Designing a minibinder against a Conchiformibius periplasmic heavy metal sensor

The starting design is an 85-residue helical minibinder that sits against a periplasmic heavy metal sensor from Conchiformibius, mainly through its fourth helix and the following loop. All structures and binding effects described here are computed, and none has been measured.

Target sequence: MFQFVKFGAGWVLAACCAAWTAPATAFDIRPNCDIRTLGLSSSQHDKLHQRRQQYKDQLRQIQTQARQSKDTPLRQLLQKSAFDRSQALRIAQERYADDIQMTVAELNFYHDLFQMLDKSQQETWLAKCTRDFSARETTG

Starting binder: LVEEFERRLERLAVASGHEEEIKRSYEENAGEELEEHPDLSEREKAEILYKELRRLFNLVYDEDDEEVYEIFSEMFELAEEVIRQ

Backbone model:
Amino acid sequence: MFQFVKFGAGWVLAACCAAWTAPATAFDIRPNCDIRTLGLSSSQHDKLHQRRQQYKDQLRQIQTQARQSKDTPLRQLLQKSAFDRSQALRIAQERYADDIQMTVAELNFYHDLFQMLDKSQQETWLAKCTRDFSARETTG
Amino acid sequence: LVEEFERRLERLAVASGHEEEIKRSYEENAGEELEEHPDLSEREKAEILYKELRRLFNLVYDEDDEEVYEIFSEMFELAEEVIRQ
């Protein structure tokens, strides 16, 4: 929950809140994992390549749209005599929208990648390319 | 740390063919922050660099490009070594 409060509590307090380590599982995908070692078939390789190109294009589109959108005016919110919660919500939504969209696109990409693999490959991928509860480093 | 990372970033930009995109992204997401806060610890600098490197990997990496993968691997190791300290 706190991770999407980028505006002030998320990362400004992240020096304070990054010391906060939940004992709950941190499941993350290692970005530098070499999936070529999974023994991909030619068909799997071609599908992955095409899907990765689509993913890259999607990420670039999200970034371009975010850079061109205009912020809802903060000054107008502050100058109102009463707090306008709807306008405040729109400001927050605009500030985090691209991070949310990019995260969903990343999860969609890794889901589609995972579904291209057979069960043995999936098990290997999870062991090599994700970080789970143990916080133990995987063999490289 | 930062100087070694940036040298490899130049190699990455050339090898990938995404020079303008990589330079723009790095300056916006890491370079300005590192310059504005010269008193950051080496670990804090490494974490900023790691976050940007993760973003660049997702934008630039291609499974068929072994040279690009090798450069990314070097850069991840450089940042991760400092973070582990």
């Amino acid at each position: 929950m706190f991770q999407f409060v980028k505006f002030g509590a998320g990362w400004v307090l992240a020096a304070c809140c990054a010391a906060w380590t939940a004992p709950a599982t941190a499941f993350d995908i290692r970005p530098n994992c070499d999936i070529r070692t999974l023994g991909l078939s030619s068909s799997q390789h071609d599908k992955l390549h095409q899907r990765r190109q689509q993913y890259k294009d999607q990420l670039r589109q999200i970034q371009t749209q975010a850079r061109q959108s205009k912020d809802t005016p903060l000054r107008q919110l502050l100058q109102k005599s009463a707090f306008d919660r709807s306008q405040a919500l729109r400001i927050a939504q605009e500030r985090y929208a691209d991070d949310i969209q990019m995260t969903v696109a990343e999860l969609n990409f890794y889901h589609d990648l995972f579904q291209m693999l057979d069960k043995s490959q999936q098990e290997t991928w999870l062991a090599k390319c994700t970080r789970d509860f143990s916080a133990r480093e995987t063999t490289g | 740390l930062v100087e070694e990372f940036e040298r490899r970033l130049e190699r990455l930009a050339v090898a990938s063919g995404h020079e303008e995109e990589i330079k723009r992204s790095y300056e916006e997401n890491a370079g300005e922050e590192l310059e504005e806060h010269p008193d950051l610890s080496e670990r804090e600098k490494a974490e900023i660099l790691y976050k940007e490197l993760r973003r660049l990997f997702n934008l630039v990496y291609d499974e068929d490009d072994e040279e690009v993968y090798e450069i990314f691997s070097e850069m991840f190791e450089l940042a991760e070594e400092v973070i582990r300290q």

On helix 4, binder R54 forms salt bridges with target D28 and E106, while binder F57, N58 and L59 lie against target P31, Y55 and L59, respectively. From helix 2, binder E21 and E28 pair with target R60 and R67. The loop meets target R52, and helix 5 covers target P31, N32 and D34.

Each trial mutates the template, the best design so far. Below, residues belong to the binder unless labelled as the target's.

Trial 1, R54->K/R55->T/Y61->L/E63->Y, is expected to reduce affinity. The model finds no reliable placement for this variant. In the template, R54 bridges target D28 and E106, and Y61 and E63 both rest on target R52, with E63 also pairing with its charge. Disturbing these contacts may explain the loss, but no single mutation can be blamed.

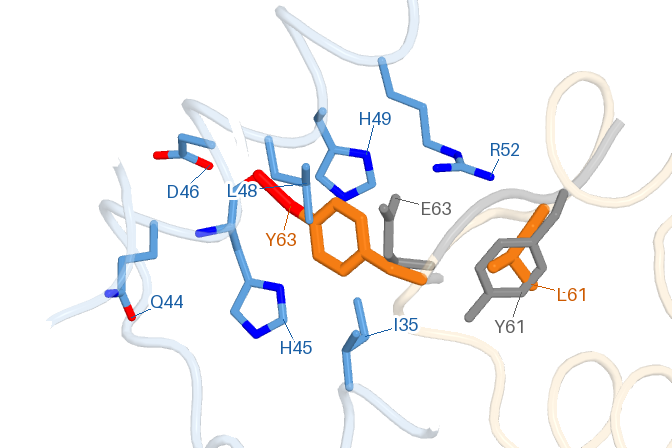
E63->Y and Y61->L near target I35, L48 and R52, with old side chains in gray, new ones in orange and target residues in blue. These views use one predicted model apiece and draw its polar contacts as dashes; the description keeps to bonds found in a majority of the models.

In trial 2, E33->Y/V68->Q is predicted to be helpful, and it becomes the template. Neither position, on helices 3 and 5, touches the target consistently before or after. Elsewhere, E28 loses its salt bridge to target R67, and E63 its packing on target R52. The contacts do not explain the gain.

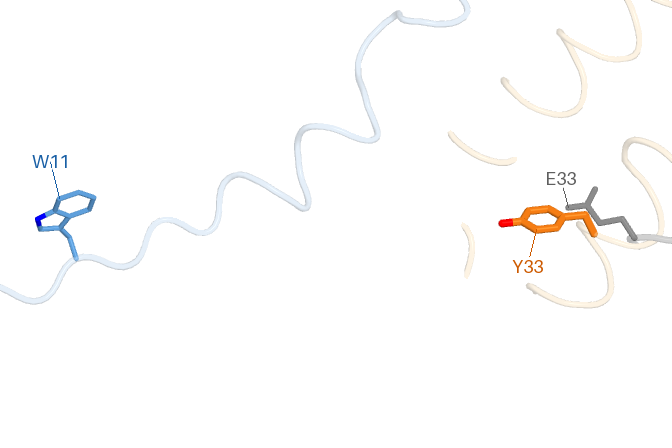
E33->Y with target W11.

Trial 3 tests R54->K/F57->I, which is predicted to be very harmful. No dependable pose emerges. R54 had paired with target E106 and hydrogen-bonded to the backbone of target I29, while F57 covered target P31 and N32. Lysine keeps the charge but lacks arginine's broad hydrogen-bonding group, and isoleucine lacks a flat ring; either difference could matter.

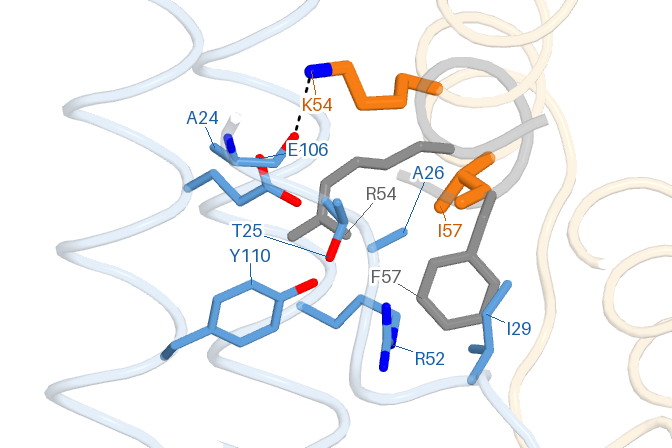
R54->K and F57->I near target I29, R52 and E106.

Y50->H/F57->D/N58->I/E66->W, in trial 4, is expected to reduce affinity sharply. The binder again cannot be placed with confidence. A carboxylate replaces the ring lying on target P31, the asparagine beside target Y55 becomes nonpolar, and the acid paired with target R36 disappears. Each is a plausible cost, whereas Y50 had only grazed the target.

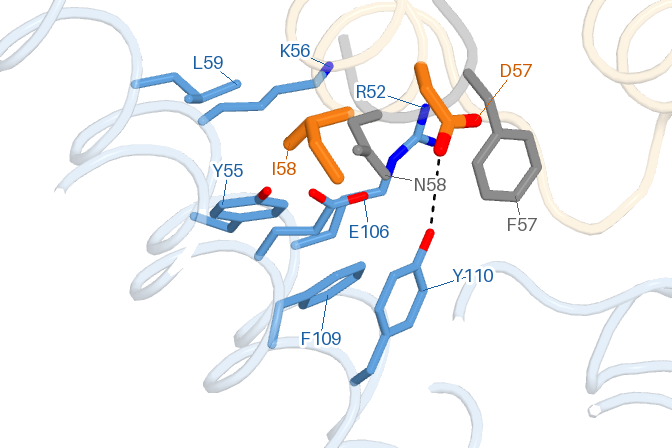
N58->I and F57->D near target R52, Y55 and E106.

Trial 5 makes the single mutation S25->N, which is expected to enhance affinity and is carried forward. The serine on helix 2 had no stable partner, but the longer asparagine hydrogen-bonds to target Q63. E28 also regains target R67, and K51 pairs with target D99, although E63 leaves target L48. The added reach probably helps secure this helix.

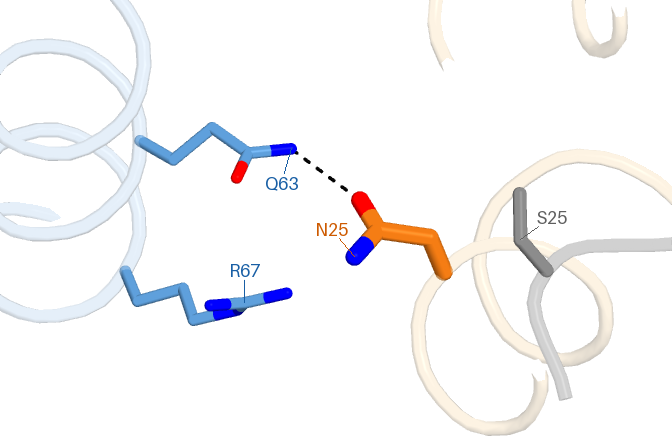
S25->N with target Q63 and R67.

For trial 6, N58->W/F76->S is predicted to be harmful. N58 had hydrogen-bonded to target Y55 and E106. Tryptophan instead reaches a largely hydrophobic patch that includes target I35, L48, F109 and Y110, while S76 still touches target P31 and N32. The binder shifts, however, and both the N25 bond to target Q63 and the packing of L59 on target L59 are lost. The new packing apparently does not repay the combined losses.

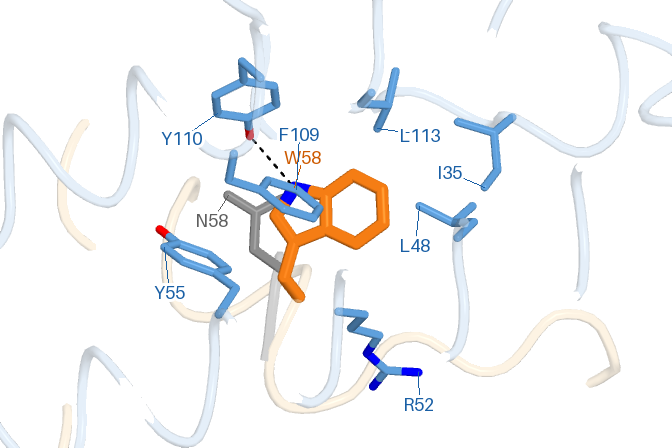
N58->W among target I35, L48, Y55, F109 and Y110, with the old binder superimposed on the new pose.

A large drop in affinity is expected from E21->W/Y33->Q/F57->V/L59->M in trial 7. W21 gives up the salt bridge to target R60, V57 moves from target P31 and N32 to target I29, and M59 loses the backbone hydrogen bond to target R60. As the binder shifts, R54 also releases target I29 and P31. The damage is spread too widely to assign to one mutation.

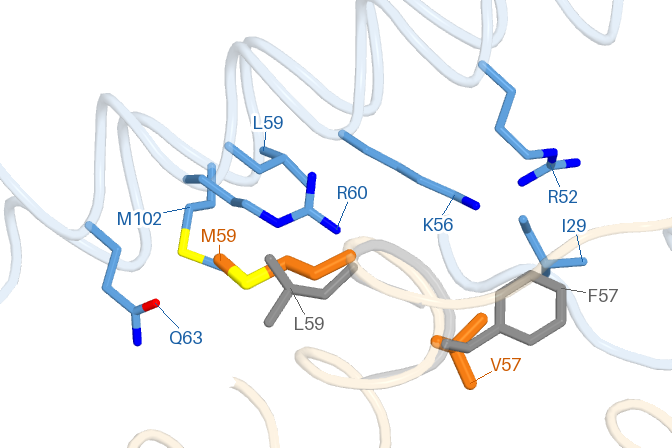
L59->M and F57->V near target I29, L59, R60 and Q63.

Trial 8, I48->W/Y69->K, is predicted to be strongly harmful. Y69 had packed on target D34. Lysine forms a salt bridge there but brings its positive charge close to target R36. W48 makes a new contact with target L13, the pose changes, and V60 loses its backbone hydrogen bond to target K56. Repulsion may offset the new ion pair, though the tryptophan could also be responsible.

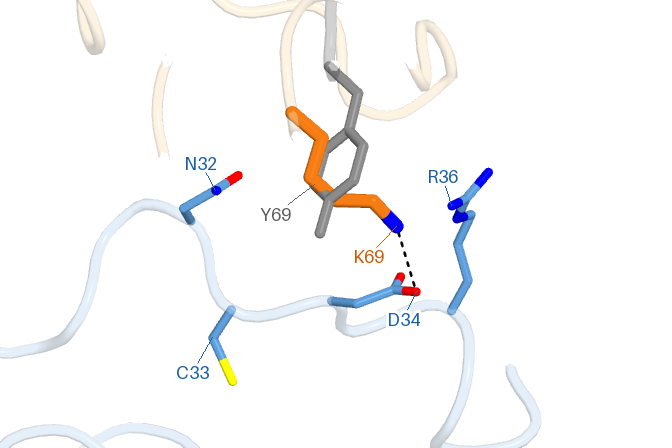
Y69->K with target N32, D34 and R36.

In trial 9, E21->R/E77->G is expected to reduce affinity greatly. The complex has no trustworthy pose. E21 had paired with target R60, so arginine would turn attraction into repulsion. E77 had no lasting target contact, but glycine may weaken helix 5.

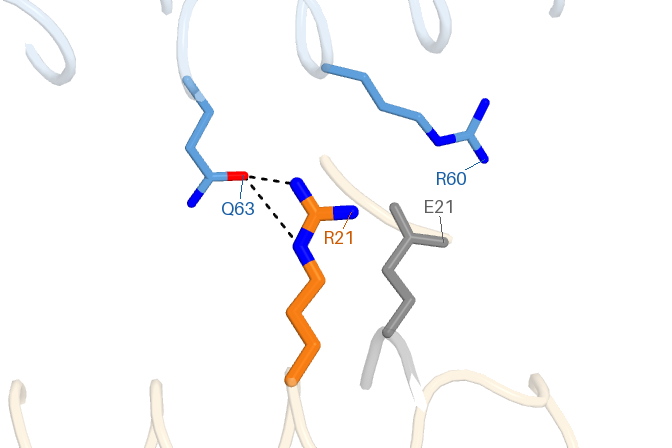
E21->R with target R60 and Q63.

R24->W/D62->S, the pair in trial 10, is predicted to be harmful. R24 had packed on target R67 despite their like charges, and tryptophan keeps no regular contact. Position 62 only brushes target K56 either way. The lost packing may outweigh relief from repulsion, or the acid at 62 may have suited this basic surface.

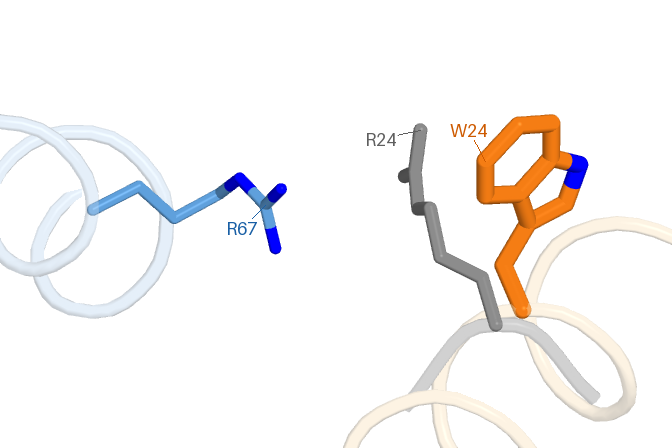
R24->W with target R67.

Trial 11 introduces A13->K/Y61->F, which is expected to enhance affinity and gives the new template. Phenylalanine preserves both the packing on target R52 and the backbone hydrogen bond to target K56, so the tyrosine hydroxyl seems dispensable. Position 13, on helix 1, stays out of the interface. The unchanged contacts leave the improvement unexplained.

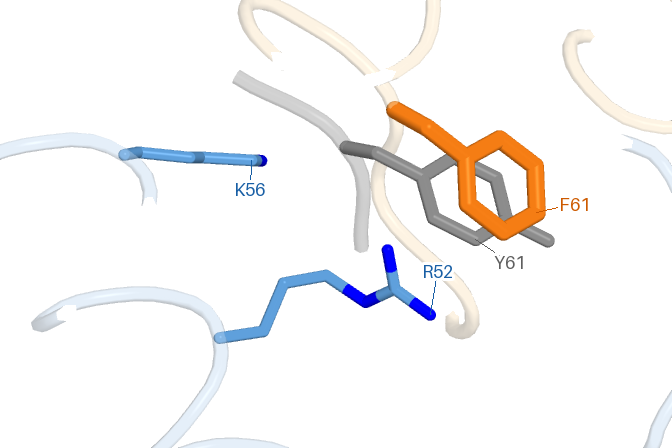
Y61->F with target R52 and K56.

Trial 12, I22->V, is predicted to be harmless, with no clear gain, so the template stands. Neither side chain on helix 2 engages the target, and new packing of R55 on target M102 makes little apparent difference.

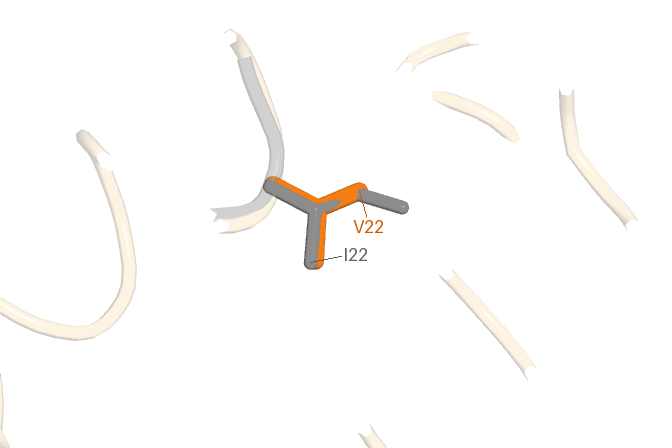
I22->V, with no target residue near enough to show.

In trial 13, E47->L is expected to leave affinity about the same and is not kept. This helix 4 position has no persistent target contact with either residue, which may explain why its charge is dispensable.

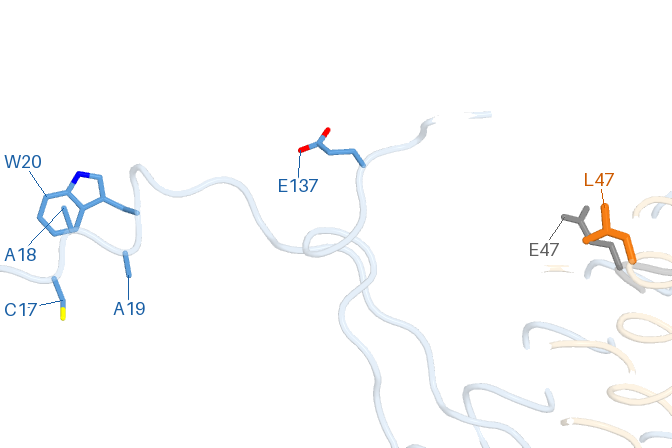
E47->L with target C17, A18, A19, W20 and E137.

E28->K/F61->L is predicted to be harmful in trial 14. K28 replaces the salt bridge to target R67 with a like-charge encounter. L61 keeps the backbone bond to target K56 but no longer packs on target R52, perhaps because an aromatic face suits arginine better. The binder moves, and R24 and V60 also lose contacts. Either mutation could contribute.

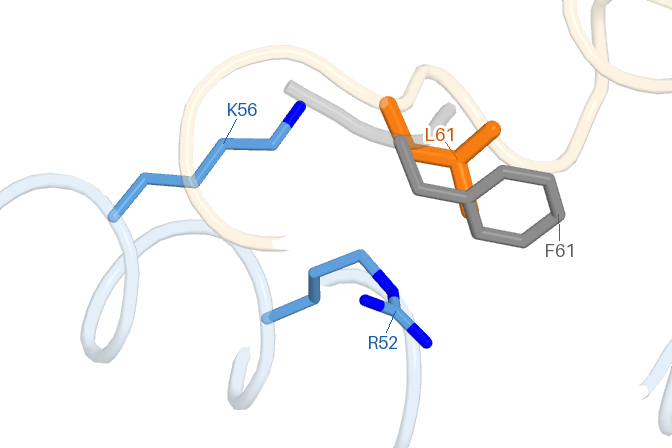
F61->L with target R52 and K56.

Trial 15 combines L59->Q/R84->Y and is expected to reduce affinity. In a shifted pose, glutamine retains contact with target L59 and the backbone bond to target R60, but loses leucine's packing on target Q63. A polar amide is probably a poorer partner for the target's leucine. Position 84 makes only glancing contact before and after.

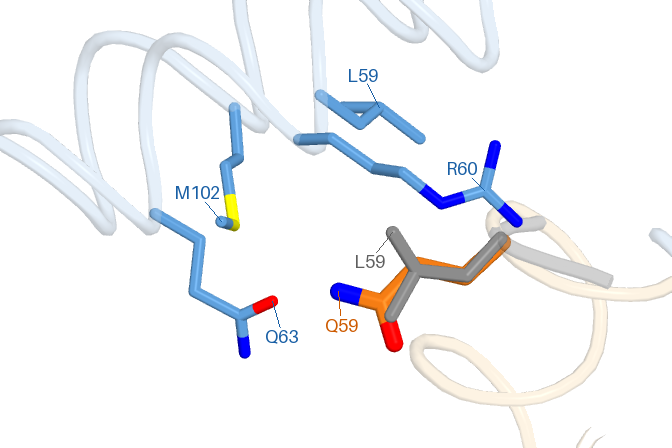
L59->Q with target L59, R60, Q63 and M102.

Trial 16, E66->D, is predicted to be harmless but no better, and the template is unchanged. The pose adjusts, and the shorter acid on helix 5 still pairs with target R36. Charge appears to matter more than length here.

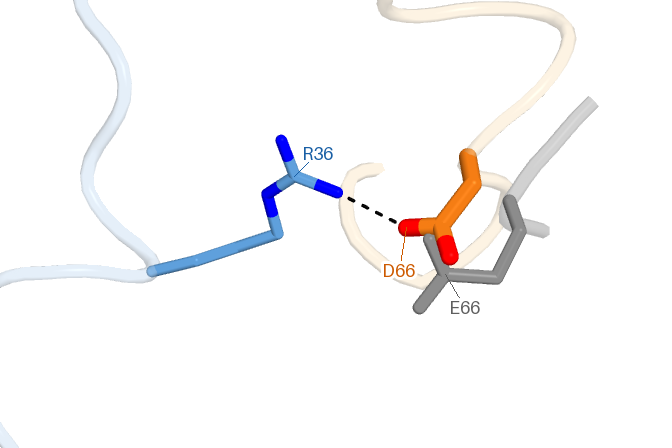
E66->D with target R36.

In trial 17, E47->H/R55->H/E66->D/R84->E is expected to enhance affinity and is adopted. As the pose shifts, H55 trades arginine's salt bridge with target D99 for a hydrogen bond to target Q63 and packing on target Q63 and M102. D66 keeps target R36, H47 stays clear of the target, and E84 just grazes target R131. The compact, polar ring of H55 is a plausible source of the gain, but it is not tested alone.

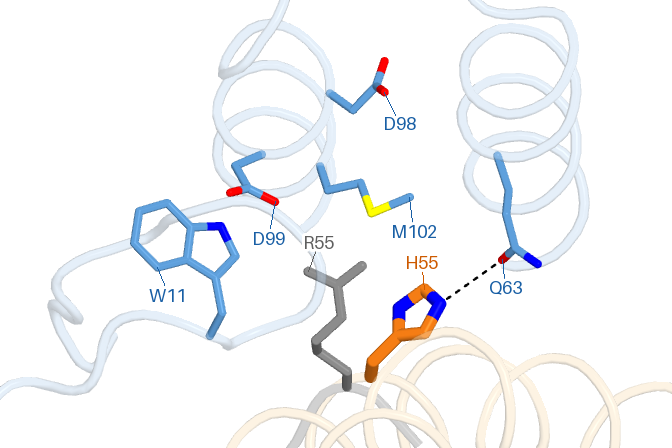
R55->H with target Q63, D99 and M102.

This variant is the best overall, with a confidently modelled interface and much better predicted binding than the starting design. It carries A13->K/S25->N/E33->Y/E47->H/R55->H/Y61->F/E66->D/V68->Q/R84->E.

Final binder: LVEEFERRLERLKVASGHEEEIKRNYEENAGEYLEEHPDLSEREKAHILYKELRHLFNLVFDEDDDEQYEIFSEMFELAEEVIEQ

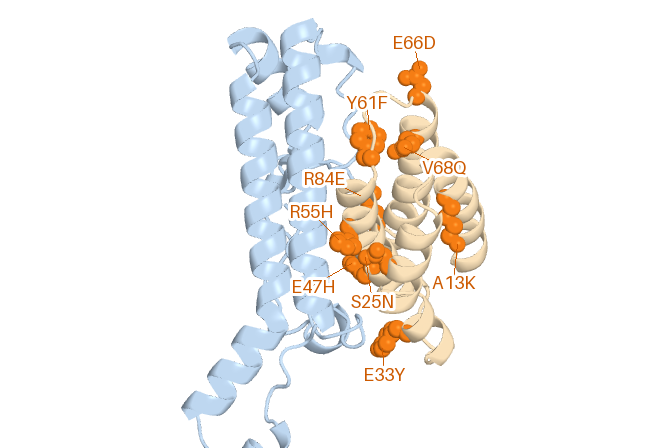
The final complex, with the target in pale blue, the binder in pale orange and side chains that differ from the start as orange spheres.

The predictions favor a binder centered on helix 4, with arginine at 54 for target D28 and E106, an aromatic ring at 57 on target P31, a small amide at 58 for target Y55 and E106, and leucine at 59 against target L59. They also favor rings at 61, 69 and 76, lying on target R52, D34 and P31, respectively. Target Q63 offers hydrogen bonds to asparagine at 25 and histidine at 55. Around this core, the target's arginines call for acids: E21 for target R60, E28 for target R67, E63 for target R52, either acid at 66 for target R36, and E80 for target R131.

The predictions disfavor positive charges in place of the acids at 21 and 28, loss of the interface rings, and bulk at 58, although these lessons all come from combined mutations. A new contact is predicted to be a poor bargain when the binder gives up established ones to make it.